# Mutating a minibinder against PilT

The starting design was a helical minibinder of 86 residues with no reliably predicted position on its target, the twitching motility protein PilT from Eubacteriales. All structures and binding outcomes described here were computed, not measured.

Target sequence: MIKLFVGKKGSGKTKLLIDSANEAIKKVKGHVVYVDYDNSHMFQIDYRVRFISTKEYTIIDDEGFYGFICGIIASNYDIETIFIDGLYKITRKDLLDLSNFFAKLDSLEMKYNVSFIFSVSYDSDELPEFLDKYTTVRLEDELKK

Starting design: MSEIAELVAANKGNSLDQLAAAILKFKRILSEVEDEDERKLLRKEIEYREKAFRKKAKEEPEVAEELIEESDEEEYAELVREYLSQ

Backbone model:
Amino acid sequence: MIKLFVGKKGSGKTKLLIDSANEAIKKVKGHVVYVDYDNSHMFQIDYRVRFISTKEYTIIDDEGFYGFICGIIASNYDIETIFIDGLYKITRKDLLDLSNFFAKLDSLEMKYNVSFIFSVSYDSDELPEFLDKYTTVRLEDELKK
Amino acid sequence: MSEIAELVAANKGNSLDQLAAAILKFKRILSEVEDEDERKLLRKEIEYREKAFRKKAKEEPEVAEELIEESDEEEYAELVREYLSQ
């Protein structure tokens, strides 16, 4: 499964992603990974969740990030779910320009039975068409509570 | 105990970001831990990283300011600001 939490900055999408990761670790037999650009949210993540910051590894684009994800999966065959925040900061690309990246993740999901759950910022009323096949949760722009 | 040892091992990074994140993580866990030996270990690990952060922030003040500007997490940014003021 590939799923996206979509909203503007401050919409609560990161909180939802964090809460989802902390809930997932309570229920899974396998492993849960949480990937972010930096470590600023690490203190909110259950210590049983493998938190990974990409900032230290010099990732500059989506092809580099795809290889990084492949490395994570190759090192641990028991991963059930990878939660991903900070996609713009990691890849330096807007969601619209990431169709090939998501197509490659489809192959990983199918081949290794790994779910991917994203938090993504997107300001337009309409999501890119290539996302129509994925489950999306659209969050309203609200107070950050 | 093995859980605290694993926590410490997972948080040995020495960048300003890694130090700040580890301090917050250990403080959060310290508020939940009842065992006095584990509490003493966590306090020691927090103190070590606080000293390392202040020293490194003086050497790299621009990096520390960037952490504040780039963070979406207020509790993290406030911690960084606090240590920069000392």

Each variant was made by mutating the current lead, the best binder design up to that point.

## Helix 2 and the surrounding loops and helices

L24F+E73A+Y76W changed helix 2, a loop and helix 5, none of which had defined contacts. The variant was predicted to lose affinity relative to the starting design and was dropped. It also lacked a reliable placement, so contacts could not explain the loss.

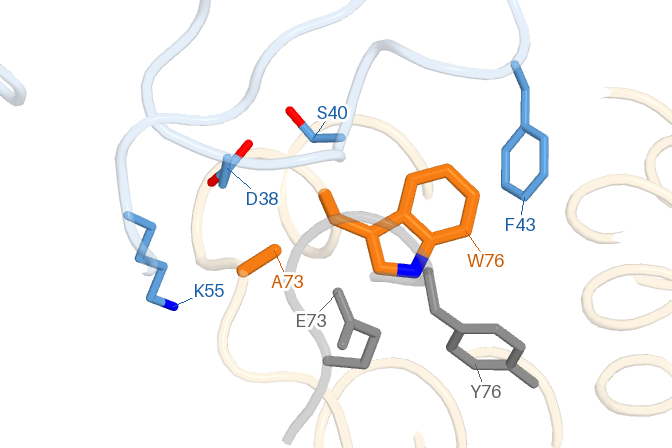
E73A+Y76W near target Asp38, Ser40, Phe43 and Lys55 (blue), with old side chains gray, new ones orange and the old binder overlaid on the new pose. Dashes in these pictures mark polar contacts in a single prediction; the description keeps to bonds found in a majority of the models.

S15T+K25T introduced threonines at a loop position and in helix 2, again without known partners. This variant outperformed the starting design in predicted binding and became the current lead. The binder now docked, with Thr15 hydrogen bonded to target Glu56 and Thr25 against target Phe43. Either contact may have helped settle it.

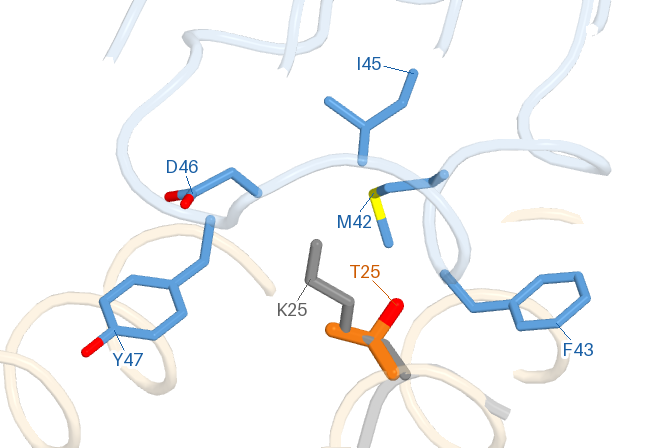
K25T near target Met42, Phe43 and Tyr47.

D17E+L24M+I29T altered helix 2, where Asp17 hydrogen bonded to target Asn39, Leu24 lay against target Phe43 and Ile29 against target Tyr47. The combination was a large loss for modelled binding. No dependable pose remained, perhaps because a polar contact and two nonpolar ones were disturbed together.

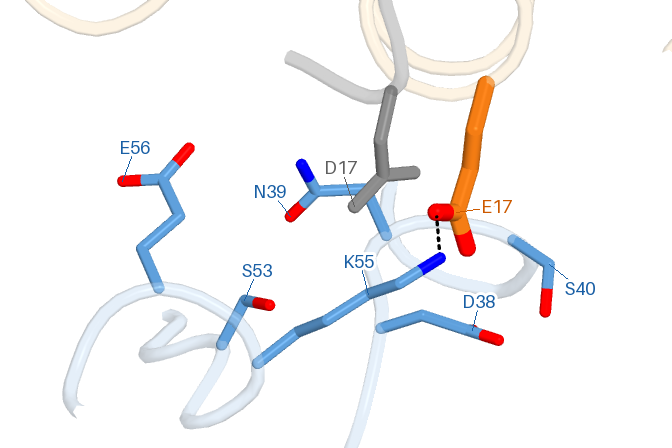
D17E near target Asp38, Asn39 and Glu56.

In T25V+L67G+E70D, the replaced threonine had rested on target Phe43, the leucine had grazed target Lys55, and the glutamate's backbone had hydrogen bonded to target Lys89. The variant was predicted to fall far short of the current lead. Docking became uncertain, possibly because glycine loosened helix 4 or the threonine hydroxyl was missed.

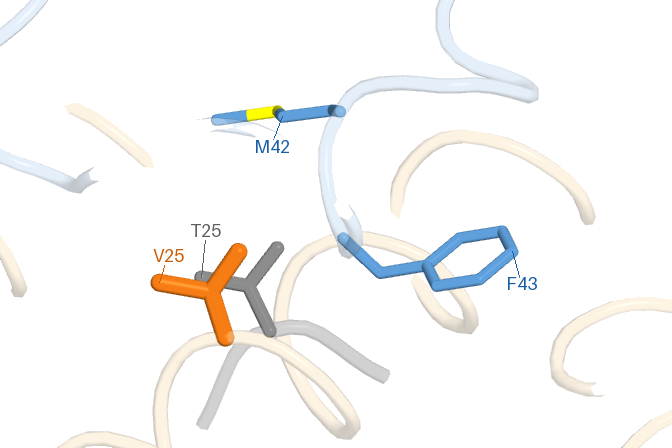
T25V beside target Met42 and Phe43.

D17L+S71E replaced Asp17, which bonded to target Asn39 but sat near the target's like-charged Asp38 and Glu56, and Ser71, which brushed target Ser40. Predicted binding worsened sharply, and the placement was lost. Leucine cannot form side-chain hydrogen bonds, which may have outweighed any relief of repulsion, although Glu71 could also have contributed.

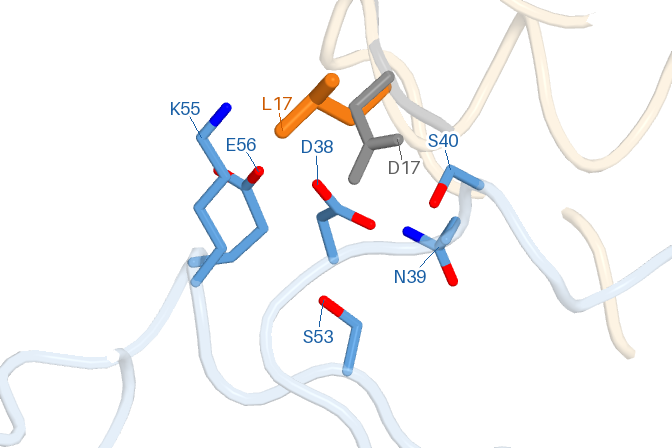
D17L near target Asp38, Asn39 and Glu56, with the variant overlaid on the earlier pose.

D17N alone removed the same aspartate's charge while keeping a similarly sized polar group facing target Asn39. Computed affinity fell below that of the current lead. No reliable pose emerged, suggesting that neutralizing this position was insufficient in this background. The lead still carried only S15T+K25T.

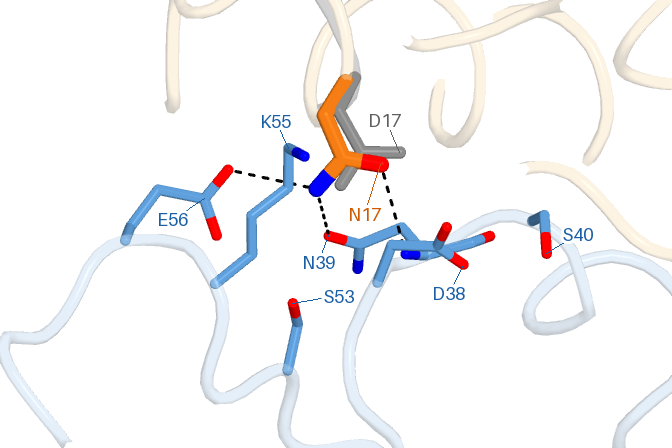
D17N near target Asp38, Asn39, Ser53 and Glu56.

## Helix 1 and the target's Met42 to Arg48 stretch

L7F enlarged a helix 1 residue that leaned on target Tyr47. The variant surpassed the current lead in modelled binding and replaced it. Phe7 reached both Met42 and Tyr47 of the target, so the ring probably covered this nonpolar patch more fully. Binder Ile4 also met Tyr47, and binder Glu3 traded its hydrogen bond to that tyrosine for a salt bridge with target Arg48. Binder Glu73 lost a hydrogen bond to target Gln44.

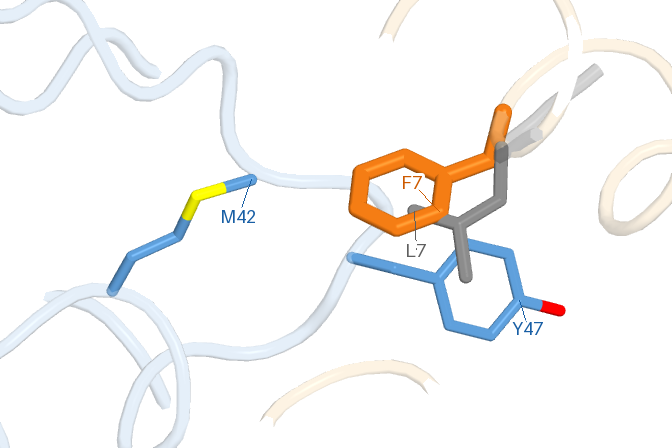
L7F beside target Met42 and Tyr47.

E3L+D17F put hydrophobic residues in place of those paired with target Arg48 and Asn39. This was a loss for predicted binding. The binder could no longer be placed reliably, plausibly because neither new side chain could supply the former polar interactions.

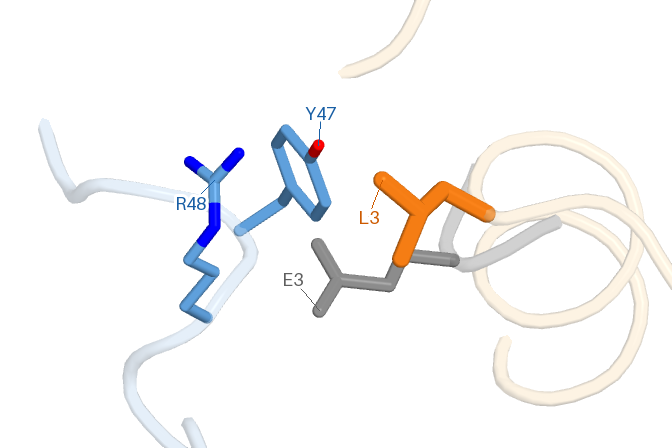
E3L near target Tyr47 and Arg48, with the variant overlaid on the earlier pose.

L24M+E73R changed two residues lying against target Phe43, of which Glu73 also touched target His41. The variant was predicted to underperform the current lead. Met24 kept its contact, while Arg73 left Phe43, met target Ser40 and His41, and hydrogen bonded to target Gln44. Binder Asn11 also reached target Met42. Reduced coverage of Phe43 may have outweighed these additions.

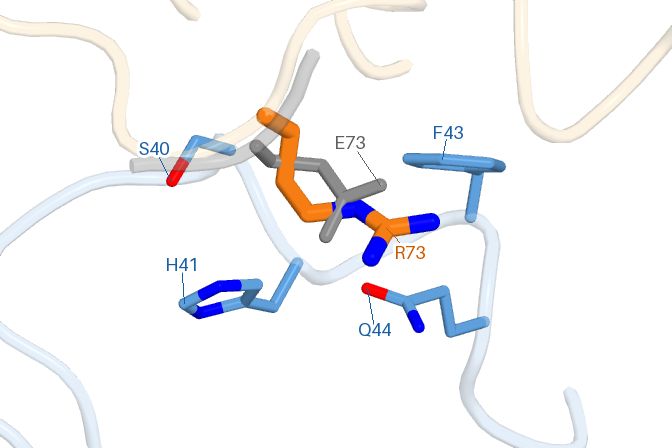
E73R near target Ser40, His41, Phe43 and Gln44.

## The polar site around target Asn39

D17N+Q18A+A21G combined the earlier asparagine mutation with two smaller helix 2 neighbours. Asp17 had bonded to target Asn39, Gln18 had skimmed target Asn39 and Glu56, and Ala21 had rested on target Asn39 and Met42. Predicted binding improved greatly, and all three mutations were carried forward.

Asn17 hydrogen bonded to target Asn39, Ser53 and Glu56 and lay against target Asp38 and Lys55, while Ala18 and Gly21 made only glancing contact. Binder Thr15 bonded to target Glu56, Leu67 met target Lys55, and Asp72 paired with target Lys9, although the Glu3 salt bridge was lost. Since D17N alone had been unfavourable, the smaller neighbours may have let the amide seat more closely. Phe7, acquired in between, could also have mattered.

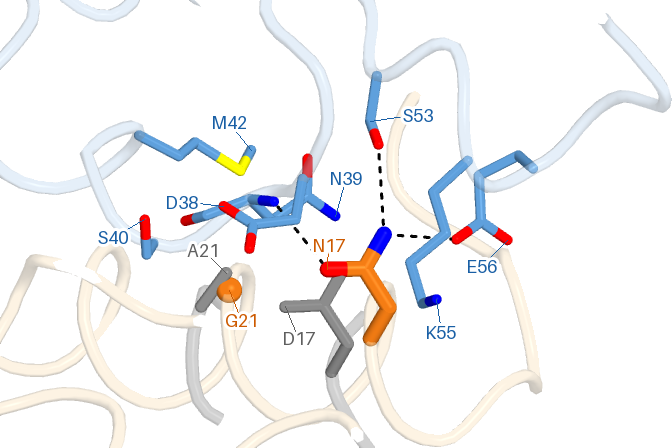
D17N+A21G near target Asn39, Met42, Ser53 and Glu56.

N17S+E73N shortened the asparagine at the centre of that network and a glutamate that touched target Ser40, His41 and Phe43 and again bonded to target Gln44. Computed affinity dropped far below the current lead's. Ser17 kept only a hydrogen bond to target Asn39, while Asn73 bonded to the backbone of target Ser40 and touched target His41. Binder Leu67, Asp72 and Tyr76 also lost contacts. The new side chains were probably too short to span their sites.

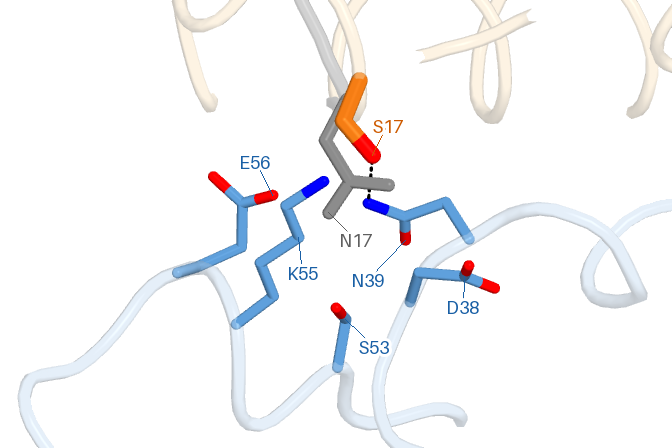
N17S near target Asn39, Ser53 and Glu56.

## The supporting helices and the interface rim

L16I+A52L+V80I changed residues in helices 2, 3 and 5 that had no persistent contact with the target. The variant bettered the current lead in predicted binding and was kept. The new residues also stayed off the target, and binder Asn17 lost its contact with target Lys55. The contacts did not explain the gain, though better internal packing was a possibility.

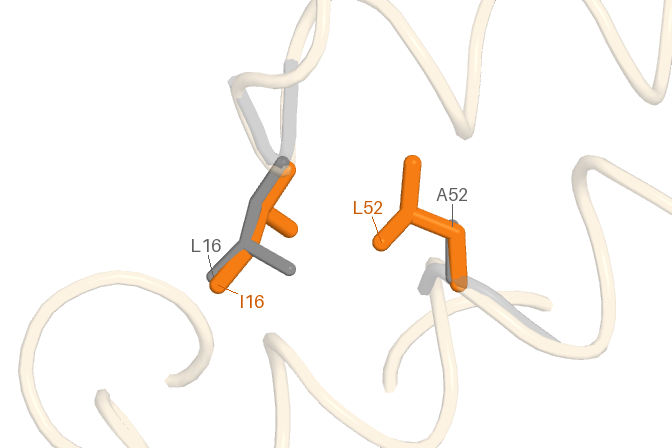
L16I+A52L in the binder, with no target residue close enough to draw.

L24V+L67D+E75F replaced Leu24 and Glu75, both against target Phe43, and Leu67, against target Lys55. The set was a heavy loss for modelled binding and left no trustworthy pose. Valine and aspartate suit helices less well than leucine and offer less nonpolar surface, which may have contributed.

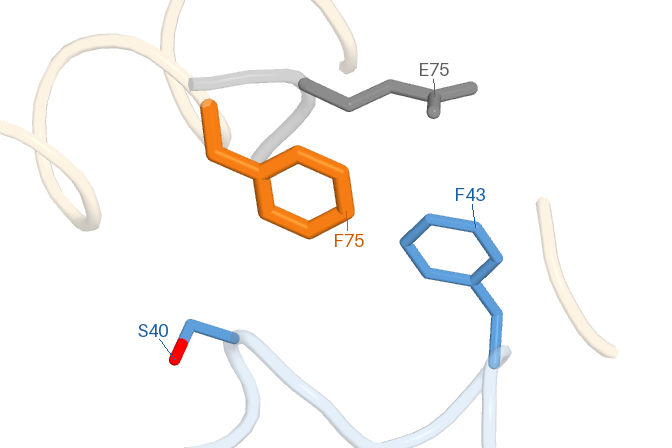
E75F near target Ser40 and Phe43.

I4M+F7V+N11Q+T15V altered helix 1 and the following loop. Ile4 and Phe7 had covered target Tyr47, Phe7 and marginally Asn11 had met target Met42, and Thr15 had bonded to target Glu56. The variant was predicted to trail the current lead by a wide margin. Its placement was uncertain, plausibly because both the aromatic ring and the hydroxyl were gone.

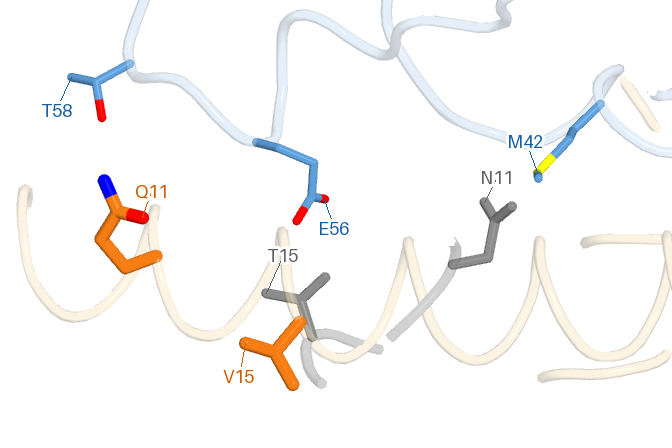
T15V+N11Q near target Met42, Glu56 and Thr58, with the variant overlaid on the earlier pose.

In R28K+A57V+S71A+L84M, Arg28 had hydrogen bonded to the backbone of target Phe43, Ser71 had grazed target Asp38 and Ser40, and the other two had no lasting contact. Predicted binding improved, and the variant became the current lead. Lys28 lay against target Phe43, perhaps through its aliphatic stem, while contacts at the other positions were unchanged. No single mutation could be credited.

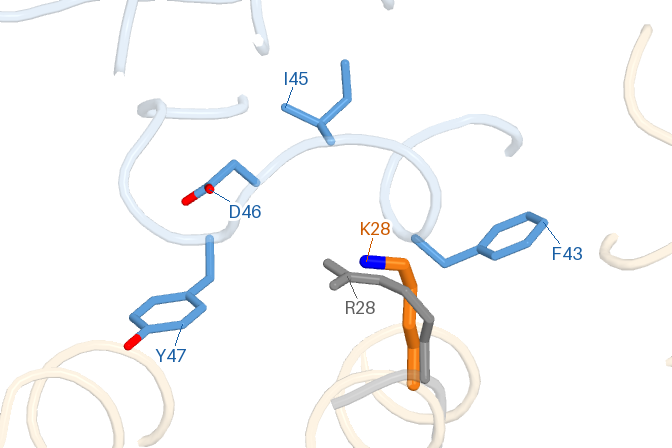
R28K near target Phe43, Ile45, Asp46 and Tyr47.

T15Y+A71N replaced the threonine bonded to target Glu56 and the alanine skimming target Asp38 and Ser40. Expected affinity fell steeply relative to the current lead. No reliable pose remained, possibly because these loop positions had little room for larger side chains.

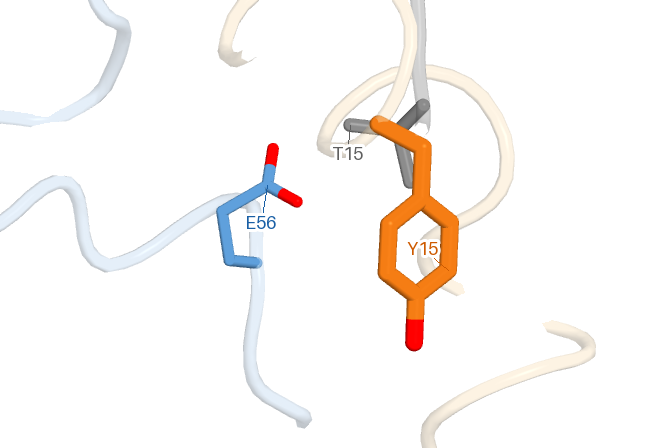
T15Y beside target Glu56, with the variant overlaid on the earlier pose.

## The whole interface

The best design carried L7F+S15T+L16I+D17N+Q18A+A21G+K25T+R28K+A52L+A57V+S71A+V80I+L84M. It had a confidently modelled interface and was predicted to bind far better than the starting design.

Final design: MSEIAEFVAANKGNTINALAGAILTFKKILSEVEDEDERKLLRKEIEYREKLFRKKVKEEPEVAEELIEEADEEEYAELIREYMSQ

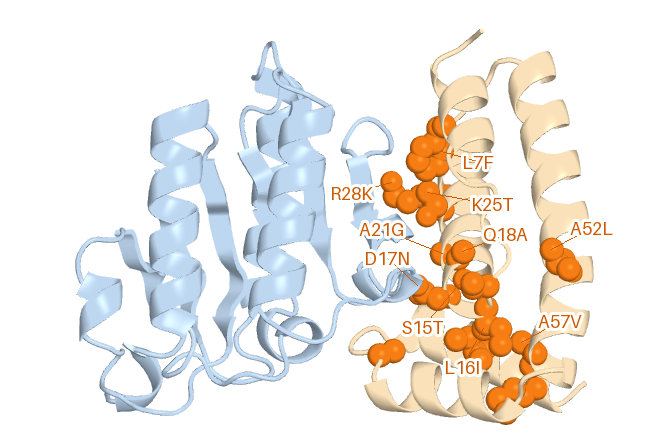
The final complex, with the target pale blue, the binder pale orange and side chains that differ from the start as orange spheres.

The predictions favored a binder that covered the target's nonpolar patch and matched the polar site beside it. On the patch, an aromatic residue at binder position 7 spanned target Met42 and Tyr47, the only gain traced to a single mutation. Binder Ile4 and Ile29 added aliphatic contact with Tyr47, while binder Leu24, Thr25, Lys28, Glu73 and Glu75 surrounded target Phe43.

At the polar site, the predictions favored a threonine at binder position 15, bonding to target Glu56, and an asparagine at 17 when accompanied by small residues at 18 and 21. Acidic binder residues completed the final interface, pairing Glu3 with target Arg48, Glu70 with target Lys55 and Arg92, and Asp72 with target Lys89.

The predictions disfavored glutamate, serine or hydrophobic residues at binder position 17, valine or tyrosine at 15, and replacement of binder Leu24, Leu67 or Glu73, although each of these was tested only alongside other mutations.